# A minibinder against the helices and loops of a reductase

The starting design is a 90-residue minibinder that lays its strands and one loop against NADPH-dependent 7-cyano-7-deazaguanine reductase from Aeromonas salmonicida. All structures and binding effects described here are computed, not measured.

Target: MSKQEKYAGASALQGLSLGQQSAYISQYSPALLQPVPRSLNRDDLGLTGELPFQGCDVWTLYELSWLNARGKPMVAVGEVSVPAVSANLIESKSFKLYLNSFNQTRCDSLEAVQAMLVKDLSACAGSEVSVTLFPLAQAPHHIAALPGECIDEQDIEVDCYEFDANLLQGAAGNDEVEETLHSHLLKSNCLVTSQPDWGSVVIHYRGPRLDREKLLRYLISFRQHNEFHEQCIERIFTDLKLLCHPSQLTVYARYTRRGGLDINPFRSDWELPPTNLRLIRQ

Starting design: MVKYRVEVFFYDKEDKRQKVVFYLYVSERASLETRKRKLLKKIKRNTREFDQLQKLSLRNVRLFYIKKHNTWLAEIRRGKLIVNAYLKPQ

Folding the sequences together gives this model.
Amino acid sequence: MSKQEKYAGASALQGLSLGQQSAYISQYSPALLQPVPRSLNRDDLGLTGELPFQGCDVWTLYELSWLNARGKPMVAVGEVSVPAVSANLIESKSFKLYLNSFNQTRCDSLEAVQAMLVKDLSACAGSEVSVTLFPLAQAPHHIAALPGECIDEQDIEVDCYEFDANLLQGAAGNDEVEETLHSHLLKSNCLVTSQPDWGSVVIHYRGPRLDREKLLRYLISFRQHNEFHEQCIERIFTDLKLLCHPSQLTVYARYTRRGGLDINPFRSDWELPPTNLRLIRQ
Amino acid sequence: MVKYRVEVFFYDKEDKRQKVVFYLYVSERASLETRKRKLLKKIKRNTREFDQLQKLSLRNVRLFYIKKHNTWLAEIRRGKLIVNAYLKPQ
């Protein structure tokens, strides 16, 4: 049974609009939110109970709007942080539909909208979610670069585009380092829509030096892999931890925007998430 | 009983990465607490020359089973000391 067939048959996903036309609902409707149990992928990885990482999924909301008490449209940019320990992740298409339901809804203030988002998203995730809304004049205005050294310029021949954790066999070298590496070549497919999910990934670690060619081949092998963004990053974390034995590991991705949202999963066994940033492809 | 090959990694006082290998027998039905207790005892017995590891306690131990890799991962932290152990069935 393929992973896509497993998820398509799961009762937790039967309410999703897979392949269906969705009506535009512009009046406040929190019932549009669809939770996805994190256990679906974590059971596949064998992660039960305590997790070997901590972290969050940070969403940036670019298309948030409502009506003020006098009916004038208002807009804002938002940041939403969902703890990695939440029972559910928030399905991204349903999140967009839920946000659209504010578009013709009268709300008393930006603070009232923020409170509604905290309540509804926390109920969906099964954990307390943090929300920060910015009026446009106060929103972050700059494009940043990822930290560390980019590994994408290696002159390698690649013929494997199907996920294979064994590409990391032997990637741990003999010398001890602490370094930050990044790649812009992470691409997989959305489990729900089968559309490409383009991302950049940061690996910050202390341990035996990683063979950068093997690491890049491993990251490229995701190109035809179907998985939720959050689960993809947990898989990368788990594979690196178990095959390369770093003493400290962070895996952090920044995905391109879809439907006015981007998602940025952060998983680490030693550090807290950084301040949110925006890359040129977001 | 299952026989595990255990690889333990840590940084010594000179900040050099050390590797210690030993075998551990644990019942398949053993509780998480029993697994932690047996592991920590064996780590201490196999690292007697490293005083900093002798002060570790059960509250320092987190133990995870990673089914995809058929491996138990232990993370043991006390102050600046970080000890990782990988338990793979034989």

Binder I66, H69, T71 and Y86 gather around L242 on a target helix. Binder Y11, D15 and R17 meet the target strands bearing E176 and R206, while binder R62, F64, K67 and K68 follow the target from L45 to P52. Each step mutates the parent, the best binder so far, and is compared with it.

## The target strands and the L242 helix

Step 1 changes R to Q at position 17 and K to R at position 68, and comes out far behind in the prediction. Binder R17 rests against target E176 and P208 and hydrogen-bonds to the H245 backbone; the shorter, neutral glutamine only grazes the first two. Binder R68 loses the lysine's contact with target L45 while keeping a positive charge near R235. Either loss could matter.

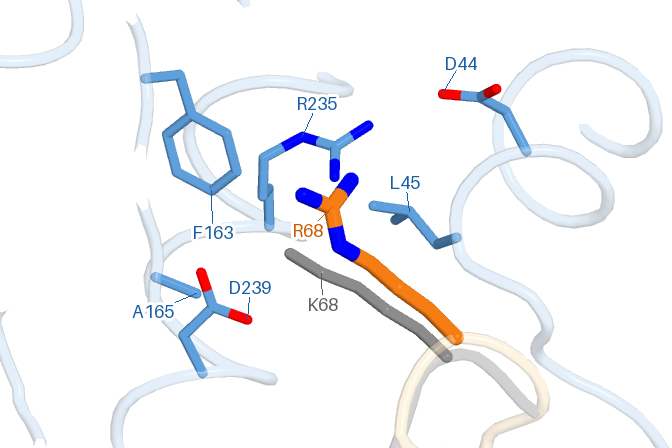
K to R at position 68 near target L45 and R235, with the old side chain gray, the new one orange and target residues blue. Dashes in these pictures mark polar contacts in a single prediction; only those that persist from model to model count as bonds in the text.

Step 2, R to K at position 17 with Y to R at position 86, also falls far behind. In the parent, binder Y86 lies against target L242 and H245 and hydrogen-bonds to the K241 backbone. The variant has no reliable modelled placement. Lysine keeps arginine's charge but not its forked hydrogen-bonding group, and arginine lacks tyrosine's ring, so both mutations are suspects.

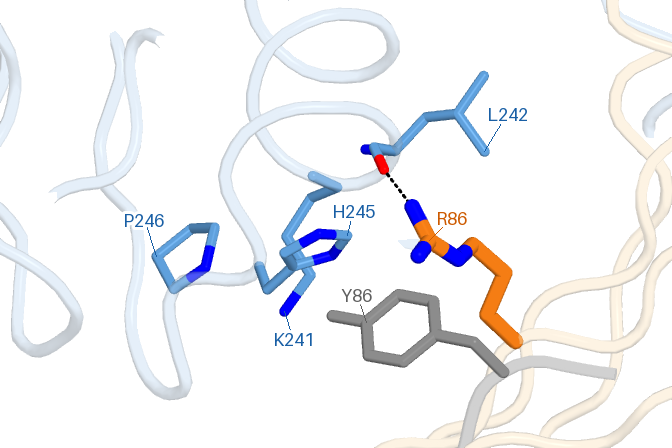
Y to R at position 86, with target K241, L242 and H245.

In step 3, Y to N at position 11 and R to Q at position 77 put the design far behind. Binder N11 retains a hydrogen bond to target E176 but loses the ring's packing against E176, R206 and S247. Binder Q77 drops the bond to the target's D269 backbone, and several contacts around the binder loop lapse. Hydrogen bonding alone may not replace a broad aromatic surface.

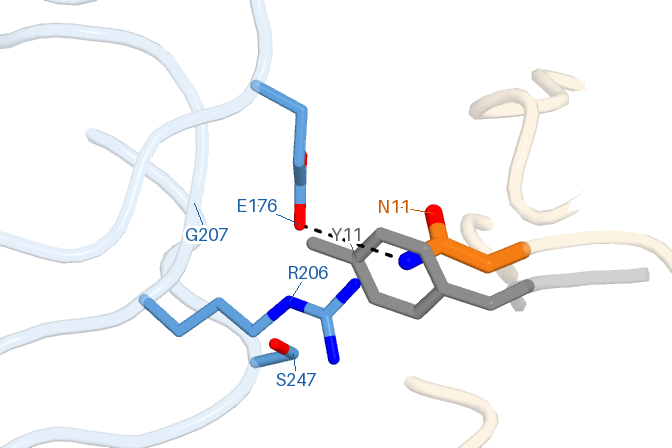
Y to N at position 11, beside target E176, R206 and S247.

Step 4 changes E to R at position 7 and H to Y at position 69; it comes out ahead in the prediction and becomes the parent. Like histidine, binder Y69 hydrogen-bonds to target D239 and touches L242 and L243, though its larger ring may cover the leucines better. Either residue at position 7 only brushes target H245. Elsewhere, binder R17 gains a hydrogen bond to target S247.

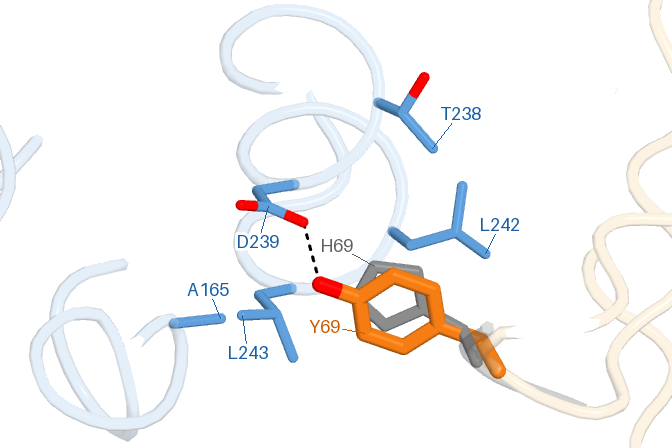
H to Y at position 69, against target D239, L242 and L243.

With F to Q at position 9 and Y to L at position 86, step 5 lands far behind the new parent. Both mutations remove rings that rest on target H245, and leucine cannot reproduce tyrosine's hydrogen bond. The variant's placement is uncertain, but the result suggests that aromatic cover matters here.

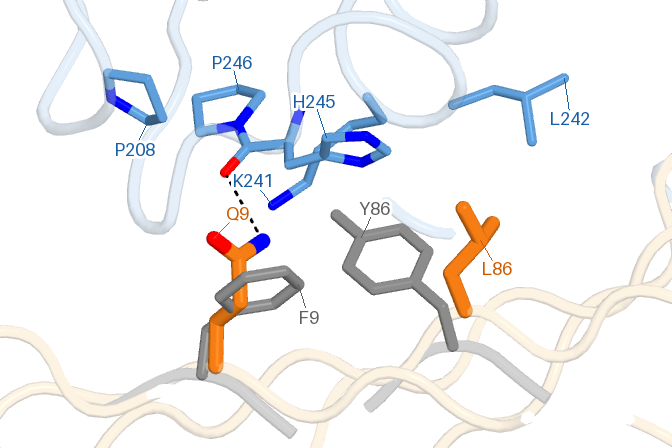
F to Q at position 9 and Y to L at position 86, around target L242 and H245.

## The binder loop and its flanking strands

Step 6 combines K to H at position 68 with R to H at position 77, and the prediction puts it far behind. In this parent, binder K68 touches target L45 and forms a salt bridge with D239; histidine holds no lasting contact. Binder H77 merely skims target D269, probably lacking arginine's reach. A new hydrogen bond from binder N84 to target K241 evidently does not compensate.

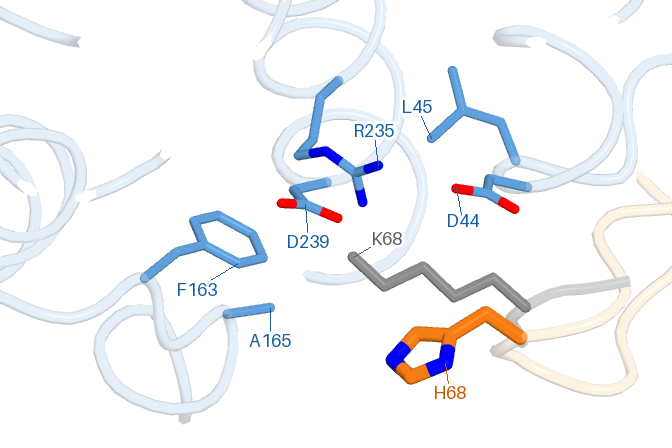
K to H at position 68, near target L45, R235 and D239.

Y to F at position 69 and L to N at position 73 leave step 7 behind by a wide margin. The first removes the hydroxyl that bonds to target D239; the second puts a polar amide where leucine lies along target K241. No dependable pose emerges to show which loss matters more.

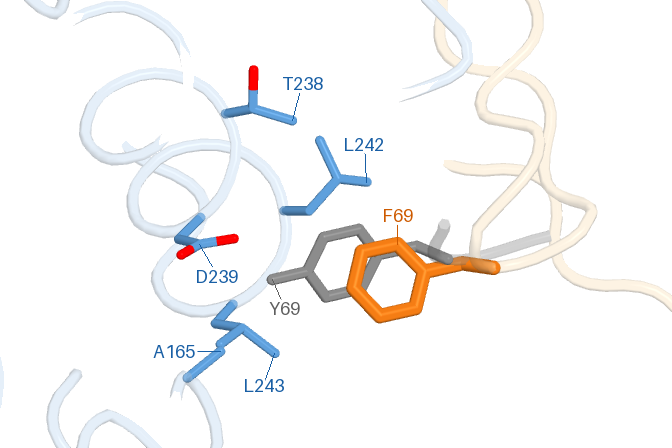
Y to F at position 69, overlaid on the parent's pose beside target D239, L242 and L243.

Step 8, Y to I at position 11 and Y to D at position 69, comes out far behind as well. Both binder tyrosines supply packing and a hydrogen bond to a target acid, E176 and D239 respectively. Aspartate might also repel D239, although the variant cannot be placed with confidence.

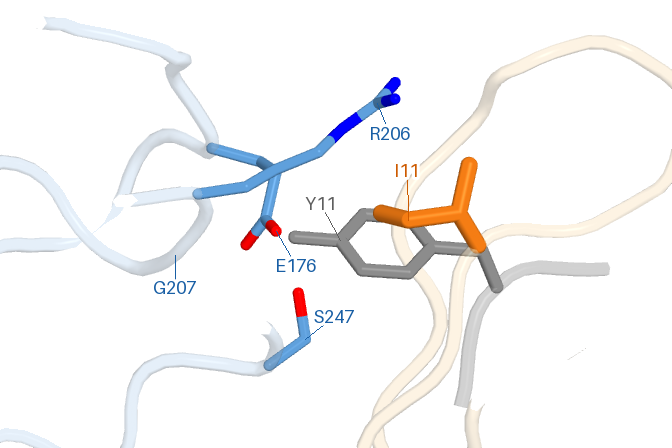
Y to I at position 11, with target E176, R206 and S247.

Step 9 changes F to Y at position 50 and K to N at position 68, moving ahead in the prediction, and both mutations are kept. Binder N68 exchanges the salt bridge to target D239 for hydrogen bonds to the backbone of D44 and L45, and removes a positive charge near target R235. A short, neutral amide plausibly suits this helix end. Binder position 50 makes no stable contact before or after, so N68 is the likelier contributor, though it is not tested alone.

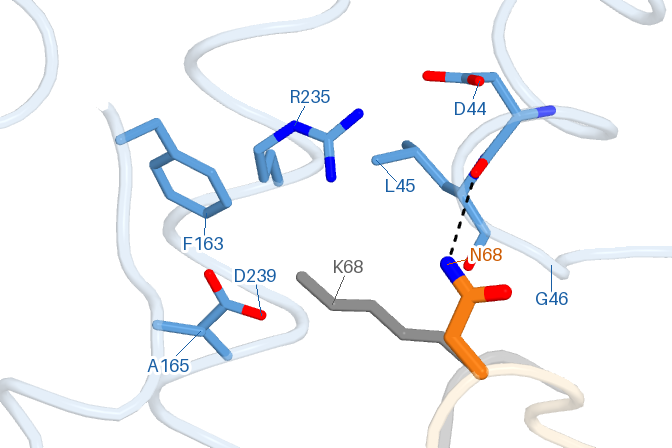
K to N at position 68, beside target D44, L45 and R235.

## The nonpolar patch and the surrounding rim

In step 10, I to V at position 66 and K to Q at position 67 come out behind. Binder V66 still touches target L47 and L242, and Q67 preserves a backbone-to-backbone hydrogen bond with target G46. Binder Y69 loses its packing against target D239. These small differences do not clearly explain the result, though valine may fill the space less well.

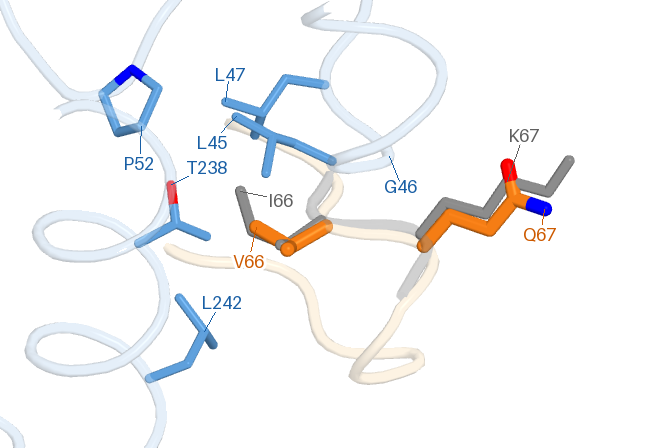
I to V at position 66 and K to Q at position 67, near target G46, L47 and L242.

Step 11 pairs R to E at position 7 with I to F at position 66; the prediction places it ahead, making it the parent. Binder F66 keeps target L47 and L242 and also reaches P52 and T238, suggesting that this patch welcomes more nonpolar bulk. Restoring binder E7 gives up a hydrogen bond that R7 makes to target H245 in the preceding parent. Binder Y11 gains packing against target E176, while binder Y69 loses it against D239.

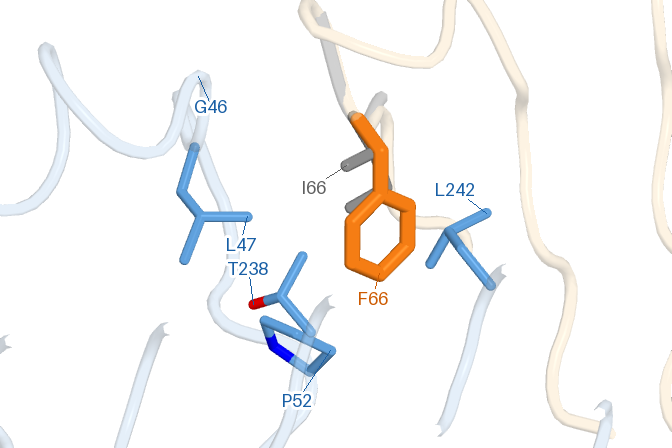
I to F at position 66, among target L47, P52, T238 and L242.

L to E at position 63 and R to F at position 77 send step 12 far behind. Binder position 63 hardly meets target E50 in either form, while F77 cannot donate arginine's hydrogen bond to the target's D269 backbone. Binder E75 gains a salt bridge with target K241, apparently too little to offset the changes.

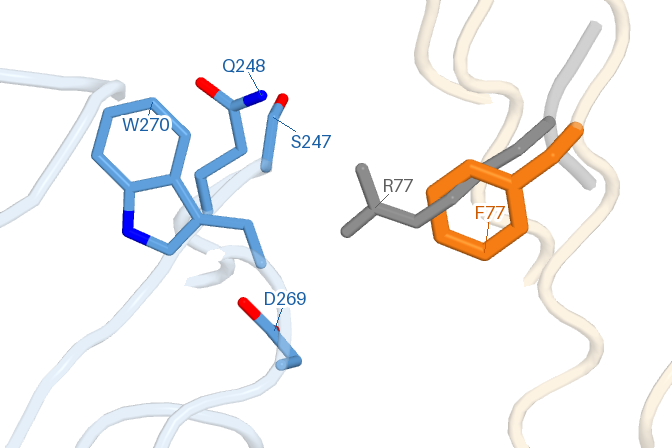
R to F at position 77, near target Q248, D269 and W270.

Step 13, N to Y at position 68 with Y to H at position 69, falls behind in the prediction. Binder Y68 forfeits the bonds to the backbone of target D44 and L45, only brushing L45, F163 and A165. Binder H69 still bonds to target D239 and meets both leucines, so the contacts point more toward position 68.

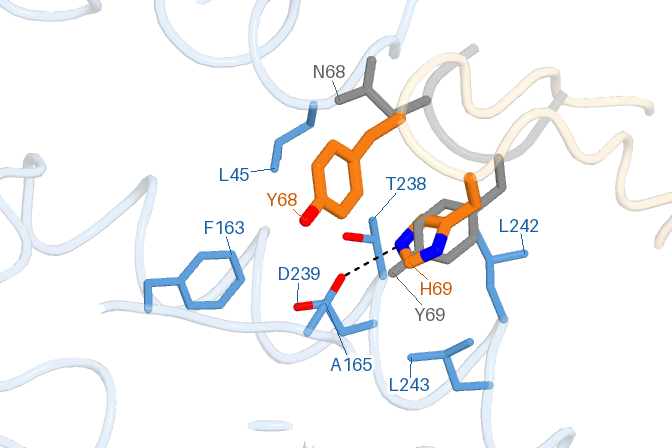
N to Y at position 68 and Y to H at position 69, with target L45, F163, A165 and D239.

Step 14 changes F to M at position 64 and Y to I at position 69, and comes out behind. Binder M64 keeps contact with target E50, L51 and P52. Binder I69 retains target L242 but loses L243 and the hydrogen bond to D239, and binder N68 loses its bond to target L45. The loop may sit less securely without a polar ring.

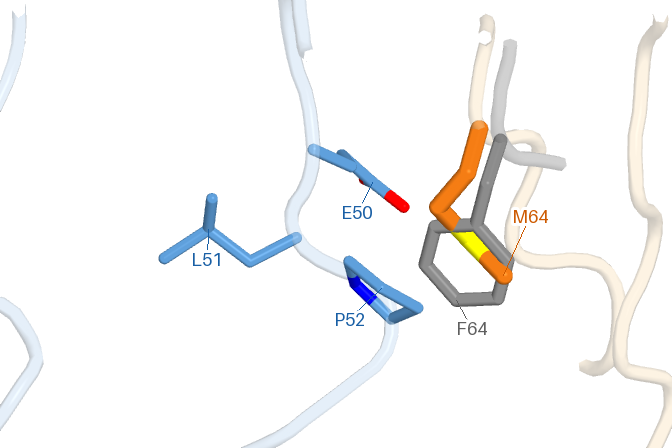
F to M at position 64, against target E50, L51 and P52.

## The whole interface

The best design comes from step 11 and stands far ahead of the start in the prediction, with a confidently modelled interface. It carries Y50, F66, N68 and Y69, with position 7 back at glutamate.

Final design: MVKYRVEVFFYDKEDKRQKVVFYLYVSERASLETRKRKLLKKIKRNTREYDQLQKLSLRNVRLFYFKNYNTWLAEIRRGKLIVNAYLKPQ

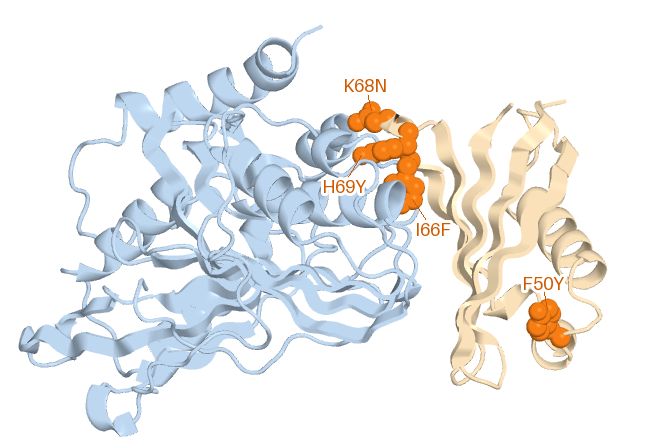
The final complex, with the target pale blue, the binder pale orange and side chains that differ from the start as orange spheres.

Because mutations come in pairs, preferences at single positions remain inferences. The predictions favor a large nonpolar side chain at binder position 66, spanning target L47, P52, T238 and L242. Beside it, they favor a small amide at 68 for the backbone of target D44 and L45, and tyrosine at 69 to bond with target D239 while covering L242 and L243.

Around this center, they favor keeping binder F9 and Y86 on target H245, binder Y11 on target E176 and R206, and nonpolar side chains at binder 64 and 73. Binder R17 and R77 reach the target backbone at H245 and D269, and every variant replacing either falls far behind. The changes to avoid are those that replace these arginines, strip away the aromatic rings, or put a bulky side chain at position 68.